# Fitting a nanobody to a heavy-metal-associated domain

A glutamate on one of the target's helices sits in the middle of this binding site, with all three complementarity-determining regions (CDRs) of the starting nanobody gathered around it. The target is a heavy-metal-associated domain-containing protein from Clostridia, and the sequence used may be a single domain of it. All structures and binding effects described here come from prediction, not measurement.

Target sequence: MGQITLHIEGMTCEHCVNRVAEALNSIDGVSAKVNLHKKNATVSFDRPVEEETLCSAVEKAGYRVLSVSDIK

Starting nanobody: QVQLVESGGGSVQAGGSLRLSCAASGSTSNLGNMGWYRQAPGKQRELVAAIFSDGDIDYADFVKGRFTISRDNAKNTVYLQMNSLKPEDTAVYYCKANKLEYGEEVTAYDYWGQGTQVTVSS

This is the structural model for those sequences.
């Protein structure tokens, strides 16, 4: 099990947040909480998931991942 | 709690058609993404098609226009019309839905059906 945080550019409205939440939580084994005010998504997973897979899901939804950080 | 019940699976010859249905019941308000995944023995489960809450549709590349996903919001049901079936489409097909939970942070919880077998014979 692991957890990472994605900092996401372009999330400016409720619709944006919903779409990002839908996209990330569509990935098998991924659970994400998306925060509009902080412009981030906190992603938990119960199996190994490549960072690129997470970033690609956000980018396919139309938003840009600025950084990725691990939760310690 | 959301329960998903799949139906429509079965055996068909190559070139044939099947229509899968997945009905959601329980606490079905705020359903977001609904879709179909498949898993063949020894392979990872893979997306087949998804329909998002805003109506966007995402098809896997291997679908190539052969499958059509649709959604009946009044019945909380998602369908997958599968045409021109090939032996490589043989797999267990799972329905998935995520339910949006709103608050200071937005999340979604995944719910999965039990799977329905699709077998395509050459």
């Amino acid at each position: 099990m692991g957890q990472i945080t994605l900092h996401i550019e372009g999330m400016t409205c409720e619709h944006c947040v919903n779409r990002v939440a839908e996209a990330l939580n569509s990935i098998d084994g991924v659970s994400a909480k998306v925060n509009l005010h902080k412009k981030n998504a906190t992603v938990s997973f119960d199996r190994p998931v490549e960072e690129e897979t997470l970033c690609s899901a956000v980018e396919k939804a139309g938003y840009r991942v600025l950084s990725v950080s691990d939760i310690k | 709690q959301v329960q998903l019940v799949e139906s429509g699976g079965g055996s068909v010859q190559a070139g044939g058609s099947l229509r899968l249905s997945c009905a959601a019941s329980g606490s079905t308000s705020n359903l977001g993404n609904m879709g179909w995944y498949r898993q063949a023995p020894g392979k990872q489960r893979e997306l087949v098609a998804a329909i998002f809450s805003d109506g966007d549709i995402d098809y896997a590349d291997f679908v190539k226009g052969r499958f059509t996903i649709s959604r009946d919001n009044a019945k909380n049901t998602v369908y997958l019309q599968m045409n021109s079936l090939k032996p490589e489409d043989t797999a267990v097909y799972y329905c998935k839905a995520n339910k949006l939970e709103y608050g200071e942070e937005v999340t979604a919880y995944d719910y999965w059906g039990q799977g329905t077998q699709v077998t395509v014979s050459s």

Residues are numbered sequentially along each chain, without an antibody numbering scheme. The central glutamate is the target's Glu22. Beyond its helix, the site takes in a strand that includes Val30 to Asn35, and Lys60 on another helix. Each candidate is made from the parent sequence, meaning the best design so far, and compared with it. All mutations are in the binder.

## The edges of the site and the central helix

Problem 1. What happens with leucine in place of Asp58, in CDR2?

Solution. The candidate is predicted to bind more weakly and is set aside. Asp58 forms a salt bridge with the target's Lys60, which an uncharged leucine cannot do. That is a plausible cause, although the candidate's pose is too uncertain to confirm it.

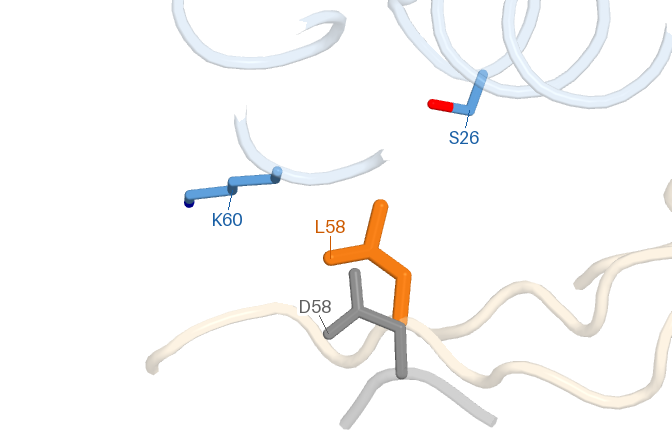
Leucine in place of Asp58, with the old side chain in gray, the new one in orange and the target's Ser26 and Lys60 in blue. In every panel, a dashed line is a polar contact in that particular model; a bond that most other predictions lack is treated as absent in the text.

Problem 2. How does valine in place of Ala108, in CDR3, fare?

Solution. Predicted affinity decreases, so the parent sequence stays. Ala108 rests against the target's Asn25, and valine adds a branch at that spot. With no dependable model of the new complex, the contacts do not explain the loss.

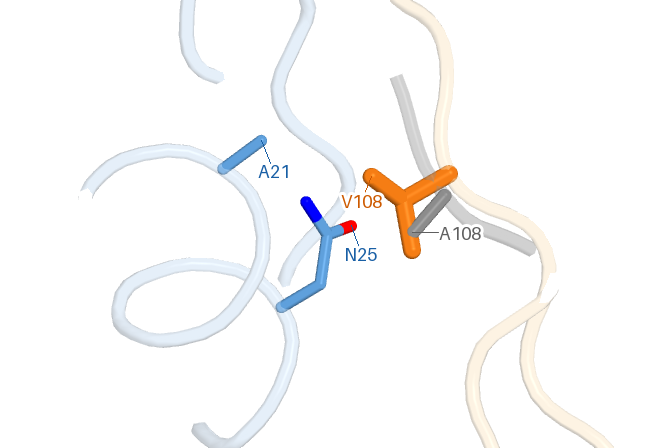
Valine in place of Ala108, with the target's Ala21 and Asn25.

Problem 3. What is the effect of proline in place of Gly32, in CDR1?

Solution. The calculation disfavors it, and glycine remains. Gly32 only grazes the target's Glu22, but the backbone of its neighbor Asn33 hydrogen-bonds to that glutamate. A rigid proline may bend the loop out of position, though the candidate cannot be placed reliably.

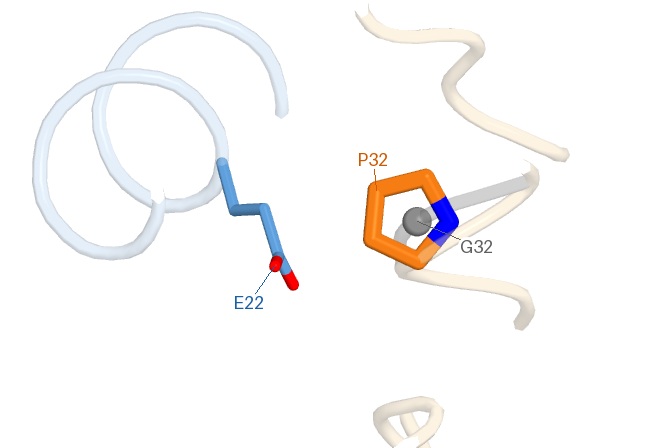
Proline in place of Gly32, overlaid on the parent's pose, with the target's Glu22.

Problem 4. What follows from glutamine in place of Phe52, in CDR2, together with phenylalanine in place of Val106, in CDR3?

Solution. Predicted binding is weaker, and neither mutation is kept. Phe52 lies against the target's Arg19 and Glu22. Val106 touches the target's Val17 and makes a backbone-to-backbone hydrogen bond with its Val34. Losing a broad ring at the first position or crowding the second could each hurt, and the uncertain pose does not distinguish them.

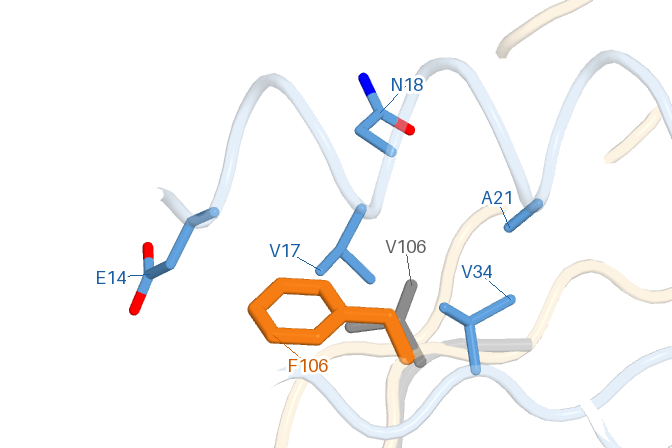
Phenylalanine in place of Val106, with the target's Glu14, Val17, Asn18, Ala21 and Val34.

Problem 5. How does tyrosine in place of Asn98, in CDR3, compare?

Solution. It is inferior by the score and is dropped. Asn98 makes only faint contact with the target's Glu22, Asn25 and Ser26. The tyrosine ring may be too large for the space beside them, an inference with no trustworthy pose to support it.

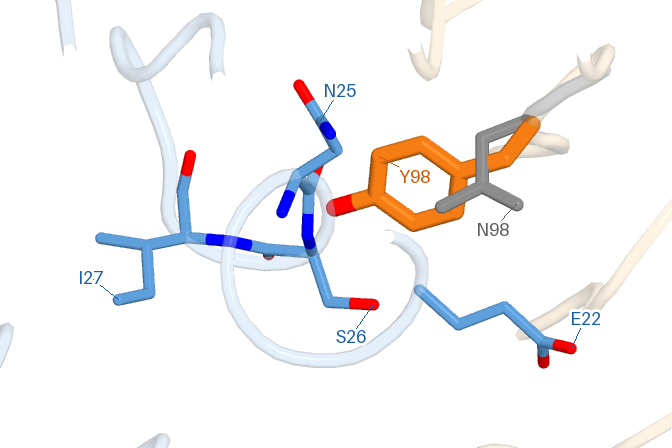
Tyrosine in place of Asn98, overlaid on the parent's pose, with the target's Glu22, Asn25, Ser26 and Ile27.

## CDR2 and CDR3 around Glu22

Problem 6. What does threonine in place of Ser53, in CDR2, do?

Solution. Predicted affinity falls, and serine stays. Ser53 hydrogen-bonds to the target's Glu22 through both backbone and side chain. Threonine retains the hydroxyl, so its extra methyl group may be upsetting a close fit, but its placement is unresolved.

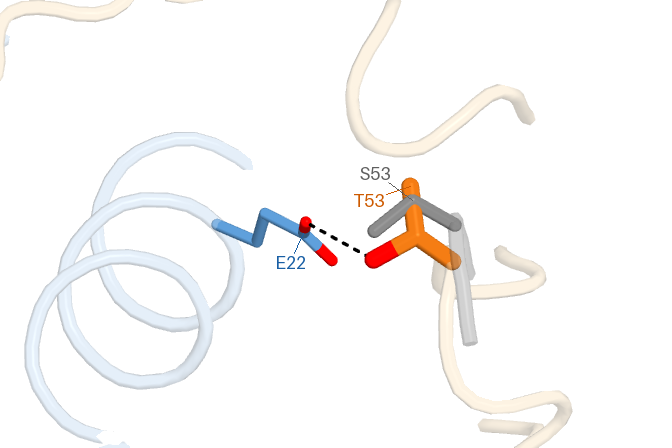
Threonine in place of Ser53, with the target's Glu22.

Problem 7. What comes of proline in place of Gly32 combined with isoleucine in place of Asp58?

Solution. This candidate is predicted to bind more weakly and is discarded. It stiffens CDR1 beside the target's Glu22 and removes the charge that pairs with the target's Lys60. No reliable pose emerges, but the result agrees with the earlier single mutations at these positions.

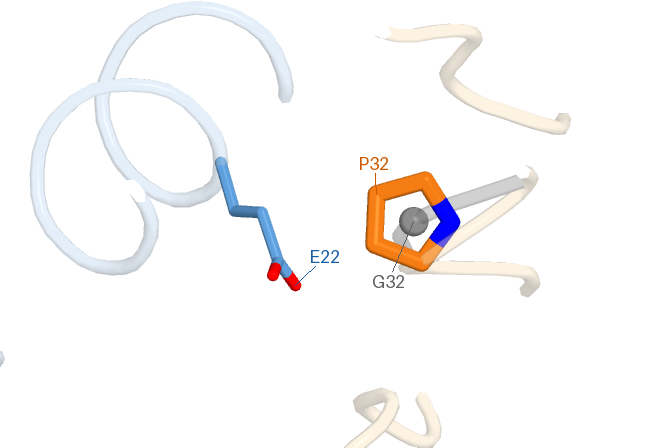
Proline in place of Gly32, overlaid on the parent's pose, beside the target's Glu22.

Problem 8. How does histidine in place of Leu100, in CDR3, fare?

Solution. It is disfavored by the calculation, leaving the parent sequence unchanged. Leu100 leans on the target's Glu22, whose side chain has a nonpolar stem beneath its charged tip. A flat, polar ring may suit that surface less well, though the model cannot say where histidine settles.

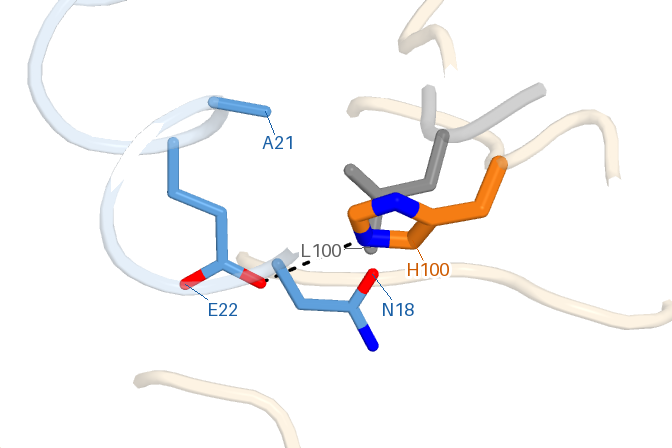
Histidine in place of Leu100, with the target's Asn18, Ala21 and Glu22.

Problem 9. What is the effect of leucine in place of Asn98?

Solution. Predicted affinity increases, and this candidate becomes the parent sequence. Where asparagine merely brushes the helix, leucine sits firmly against the target's Glu22 and Asn25. It probably fills the gap with nonpolar surface while avoiding the bulk of tyrosine. Polar target residues can thus offer useful packing surfaces as well as hydrogen bonds.

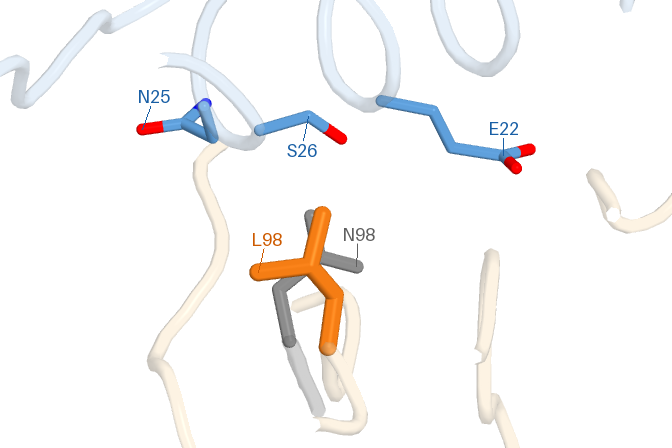
Leucine in place of Asn98, with the target's Glu22, Asn25 and Ser26.

## Polar anchors and the packing beside them

Problem 10. What happens with tyrosine in place of Asp58 and glutamine in place of Lys96, in CDR3?

Solution. Predicted binding is much weaker, and both mutations are dropped. Tyrosine cannot reproduce the salt bridge from Asp58 to the target's Lys60. Glutamine, shorter than lysine and neutral, may miss the hydrogen bond that Lys96 makes to the backbone of the target's Ser26. The pose is uncertain, and the two effects cannot be separated.

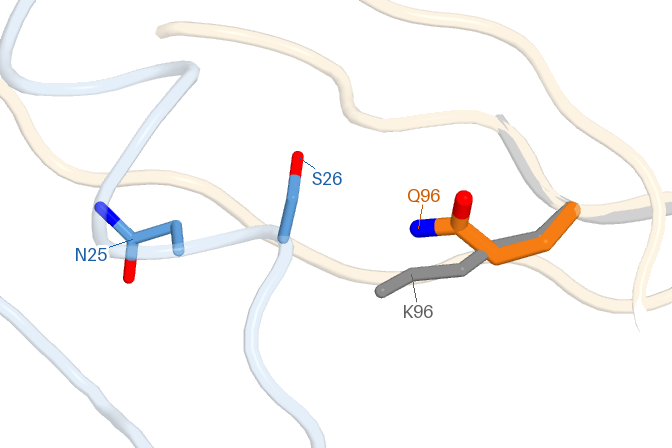
Glutamine in place of Lys96, overlaid on the parent's pose, with the target's Asn25 and Ser26.

Problem 11. How does arginine in place of Ser53, with methionine in place of Val106, compare?

Solution. The pair is far inferior by the score and is not kept. Arginine could in principle pair with the target's Glu22, but it is much larger than the serine already bonded there. Methionine lengthens a side chain that, in this parent sequence, nestles against the target's Val17 and Ala21. Crowding at either spot is possible, though no firm pose shows it.

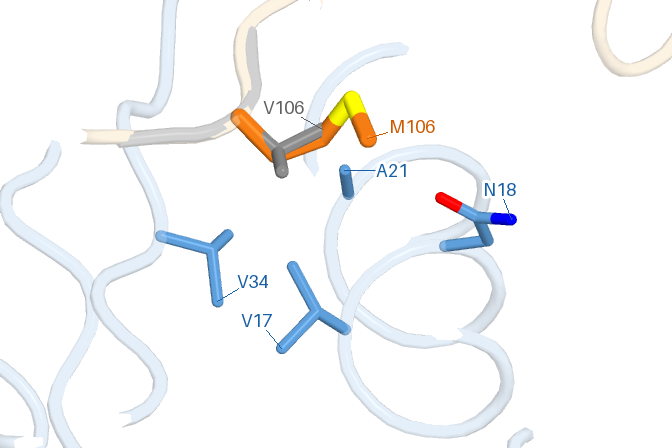
Methionine in place of Val106, with the target's Val17, Asn18, Ala21 and Val34.

Problem 12. What follows from aspartate in place of Ser53 and proline in place of Asp54, both in CDR2?

Solution. Predicted affinity decreases sharply, so the parent sequence stands. Asp54 contacts the target's His15 and Arg19 and forms a salt bridge with the arginine. Proline removes that charge, while aspartate at 53 would bring a negative charge next to the target's Glu22. Either could contribute, and the candidate has no convincing placement.

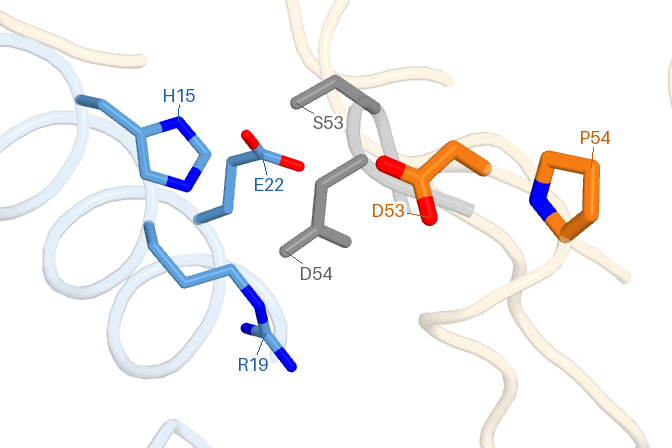
Aspartate in place of Ser53 and proline in place of Asp54, overlaid on the parent's pose, with the target's His15, Arg19 and Glu22.

Problem 13. What does proline in place of Phe52 do?

Solution. The candidate is predicted to bind more weakly, and phenylalanine is retained. Its ring now covers the target's Glu22 and Ala23. Proline offers less surface and restricts the backbone right beside Ser53. Both are reasonable suspects, but the modelled pose is unreliable.

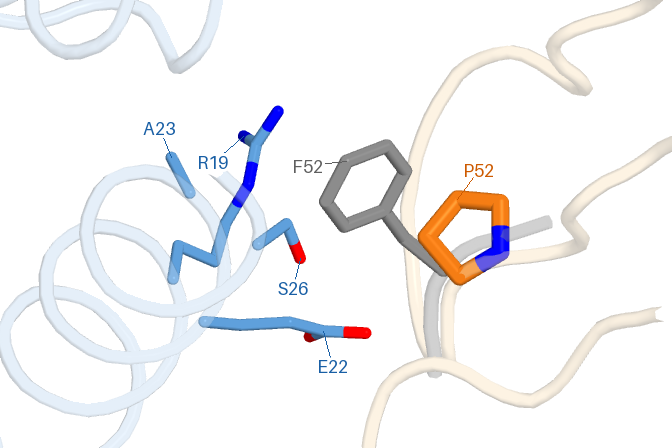
Proline in place of Phe52, with the target's Arg19, Glu22, Ala23 and Ser26.

Problem 14. How does phenylalanine in place of Leu98 fare?

Solution. The calculation strongly disfavors it, and leucine stays. Leu98 fits against the target's Glu22 and Asn25, whereas the phenylalanine candidate cannot be positioned with confidence. Together with the tyrosine result, this suggests that the space accepts a medium aliphatic side chain but not an aromatic ring.

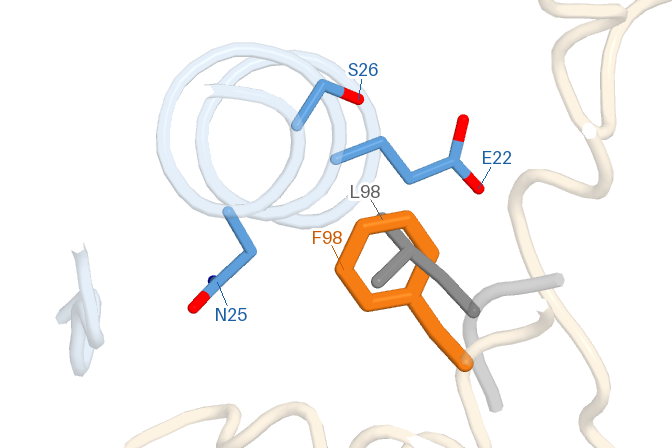
Phenylalanine in place of Leu98, with the target's Glu22, Asn25 and Ser26.

Problem 15. What comes of threonine in place of Ser53 together with arginine in place of Leu100?

Solution. Predicted binding is far weaker, and neither is carried forward. Threonine, already disfavored alone, again alters a hydrogen-bond partner of the target's Glu22. Arginine puts a long, charged group where leucine lies against the target's Asn18 and Glu22. Without a dependable pose, its share of the loss is unknown.

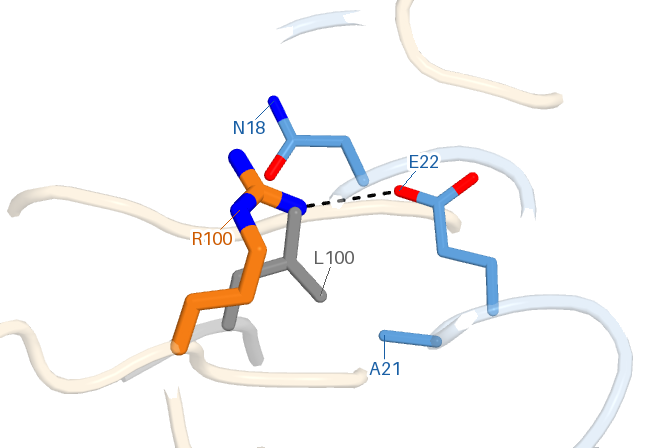
Arginine in place of Leu100, with the target's Asn18, Ala21 and Glu22.

## The helix face and the neighboring strand

Problem 16. What happens with leucine in place of Asn33, in CDR1, and tryptophan in place of Glu105, in CDR3?

Solution. The candidate is predicted to bind more tightly and becomes the parent sequence. Leu33 gives up the hydrogen bond from asparagine to the target's Ser26, but keeps the backbone bond to the target's Glu22 and adds side-chain packing there. Glu105 touches the target's Lys33 and Asn35, while Trp105 spreads over these and also Val34 and Lys38.

Elsewhere, the backbone of the binder's Glu104 gains a hydrogen bond to the target's Asn35, and the binder's Tyr102 loses one to the target's Asn18. Broader packing may explain the gain, but neither mutation is tested alone.

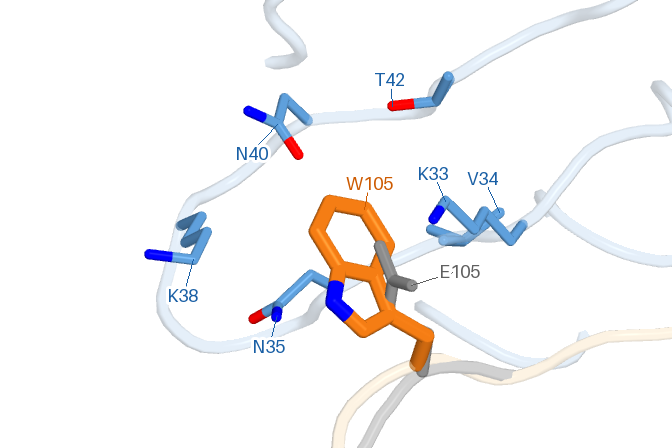
Tryptophan in place of Glu105, with the target's Lys33, Val34, Asn35, Lys38, Asn40 and Thr42.

Problem 17. How does glutamine in place of Leu33, with glutamate in place of Asp54, compare?

Solution. It is inferior by the score, so both are dropped. Gln33 keeps the same contacts with the target's Glu22. Glu54 still touches the target's His15, but loses the hydrogen bond to it and the salt bridge to Arg19.

The binder's Tyr102 regains its bond to the target's Asn18. However, the salt bridge from framework Arg45 to the target's Asp28 disappears, as does the bond from Lys96 to the backbone of the target's Asn25. The contacts hint that length matters as well as charge at 54, though the paired mutations leave the cause open.

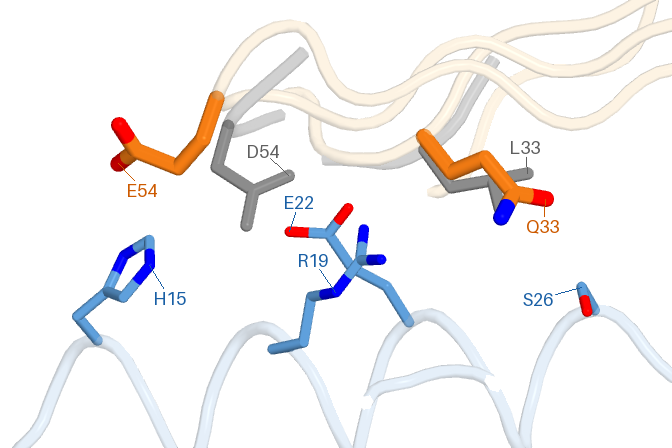
Glutamine in place of Leu33 and glutamate in place of Asp54, with the target's His15, Arg19, Glu22 and Ser26.

Problem 18. What is the effect of valine in place of Ala108 together with glutamine in place of Asp110, both in CDR3?

Solution. Predicted binding is stronger, and both mutations are carried forward. Val108 rests against the target's Asn25, as alanine does. Asp110 scarcely reaches Asn25, whereas the longer Gln110, whose amide can donate hydrogen bonds, bonds to it and to the backbone of the target's Val30.

In the binder, Arg45 gains packing against the target's Asp28, and Tyr102 gains contact with Glu14 and a hydrogen bond to Asn18. Leu100, Trp105 and Thr107 lose their packing against the target's Glu22, Lys38 and Lys33, respectively. The glutamine's new bonds are a plausible source of the gain. Valine alone is disfavored in the starting design, but the background differs here, so its contribution is unresolved.

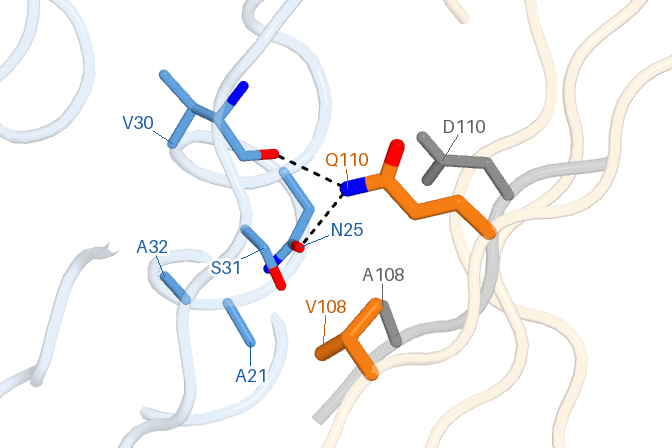
Valine in place of Ala108 and glutamine in place of Asp110, with the target's Ala21, Asn25, Val30, Ser31 and Ala32.

## The whole interface

The best design overall is candidate 18, which carries Leu33, Leu98, Trp105, Val108 and Gln110. It is far superior to the start by the score, and its interface is modelled with confidence.

Final nanobody: QVQLVESGGGSVQAGGSLRLSCAASGSTSNLGLMGWYRQAPGKQRELVAAIFSDGDIDYADFVKGRFTISRDNAKNTVYLQMNSLKPEDTAVYYCKALKLEYGEWVTVYQYWGQGTQVTVSS

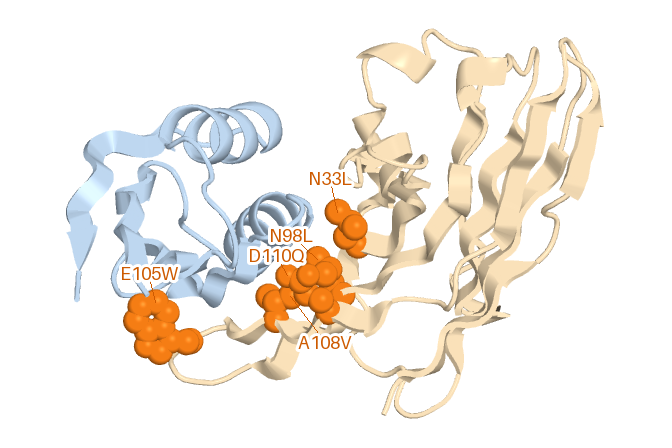
The whole final complex, with the target in pale blue, the binder in pale orange and the side chains that differ from the start as orange spheres.

At the target's Glu22, the predictions favor hydrogen bonds from a small serine at binder position 53 and from the backbone at 33, surrounded by packing from Phe52, Leu33 and Leu98. Position 98 is the clearest single gain, and appears to need a medium aliphatic side chain. Leucine is also preferred at 100, which ends up against the target's Asn18.

Along the target's strand, the favored design has a compact Val106 bonded backbone to backbone with Val34, a broad Trp105 over Lys33 to Asn35, and the amide of Gln110 reaching Val30 and the helix residue Asn25. Leu33, Trp105, Val108 and Gln110 are supported only as members of pairs.

Around the rim, the predictions favor complementary charges: the binder's Asp54 and Asp56 facing the target's Arg19, Asp58 facing Lys60, and Arg45 facing Asp28. The binder's Lys96 and Tyr37 add hydrogen bonds to the target's backbone at Asn25 and Ser26.

The calculations argue against aromatic rings at binder position 98, proline at 32 or 52, losing the charge at 58, histidine at 100, and even a modest enlargement of Ser53. Replacing Asp54 or enlarging Val106 also looks unpromising, although those mutations are tested only in combination with others.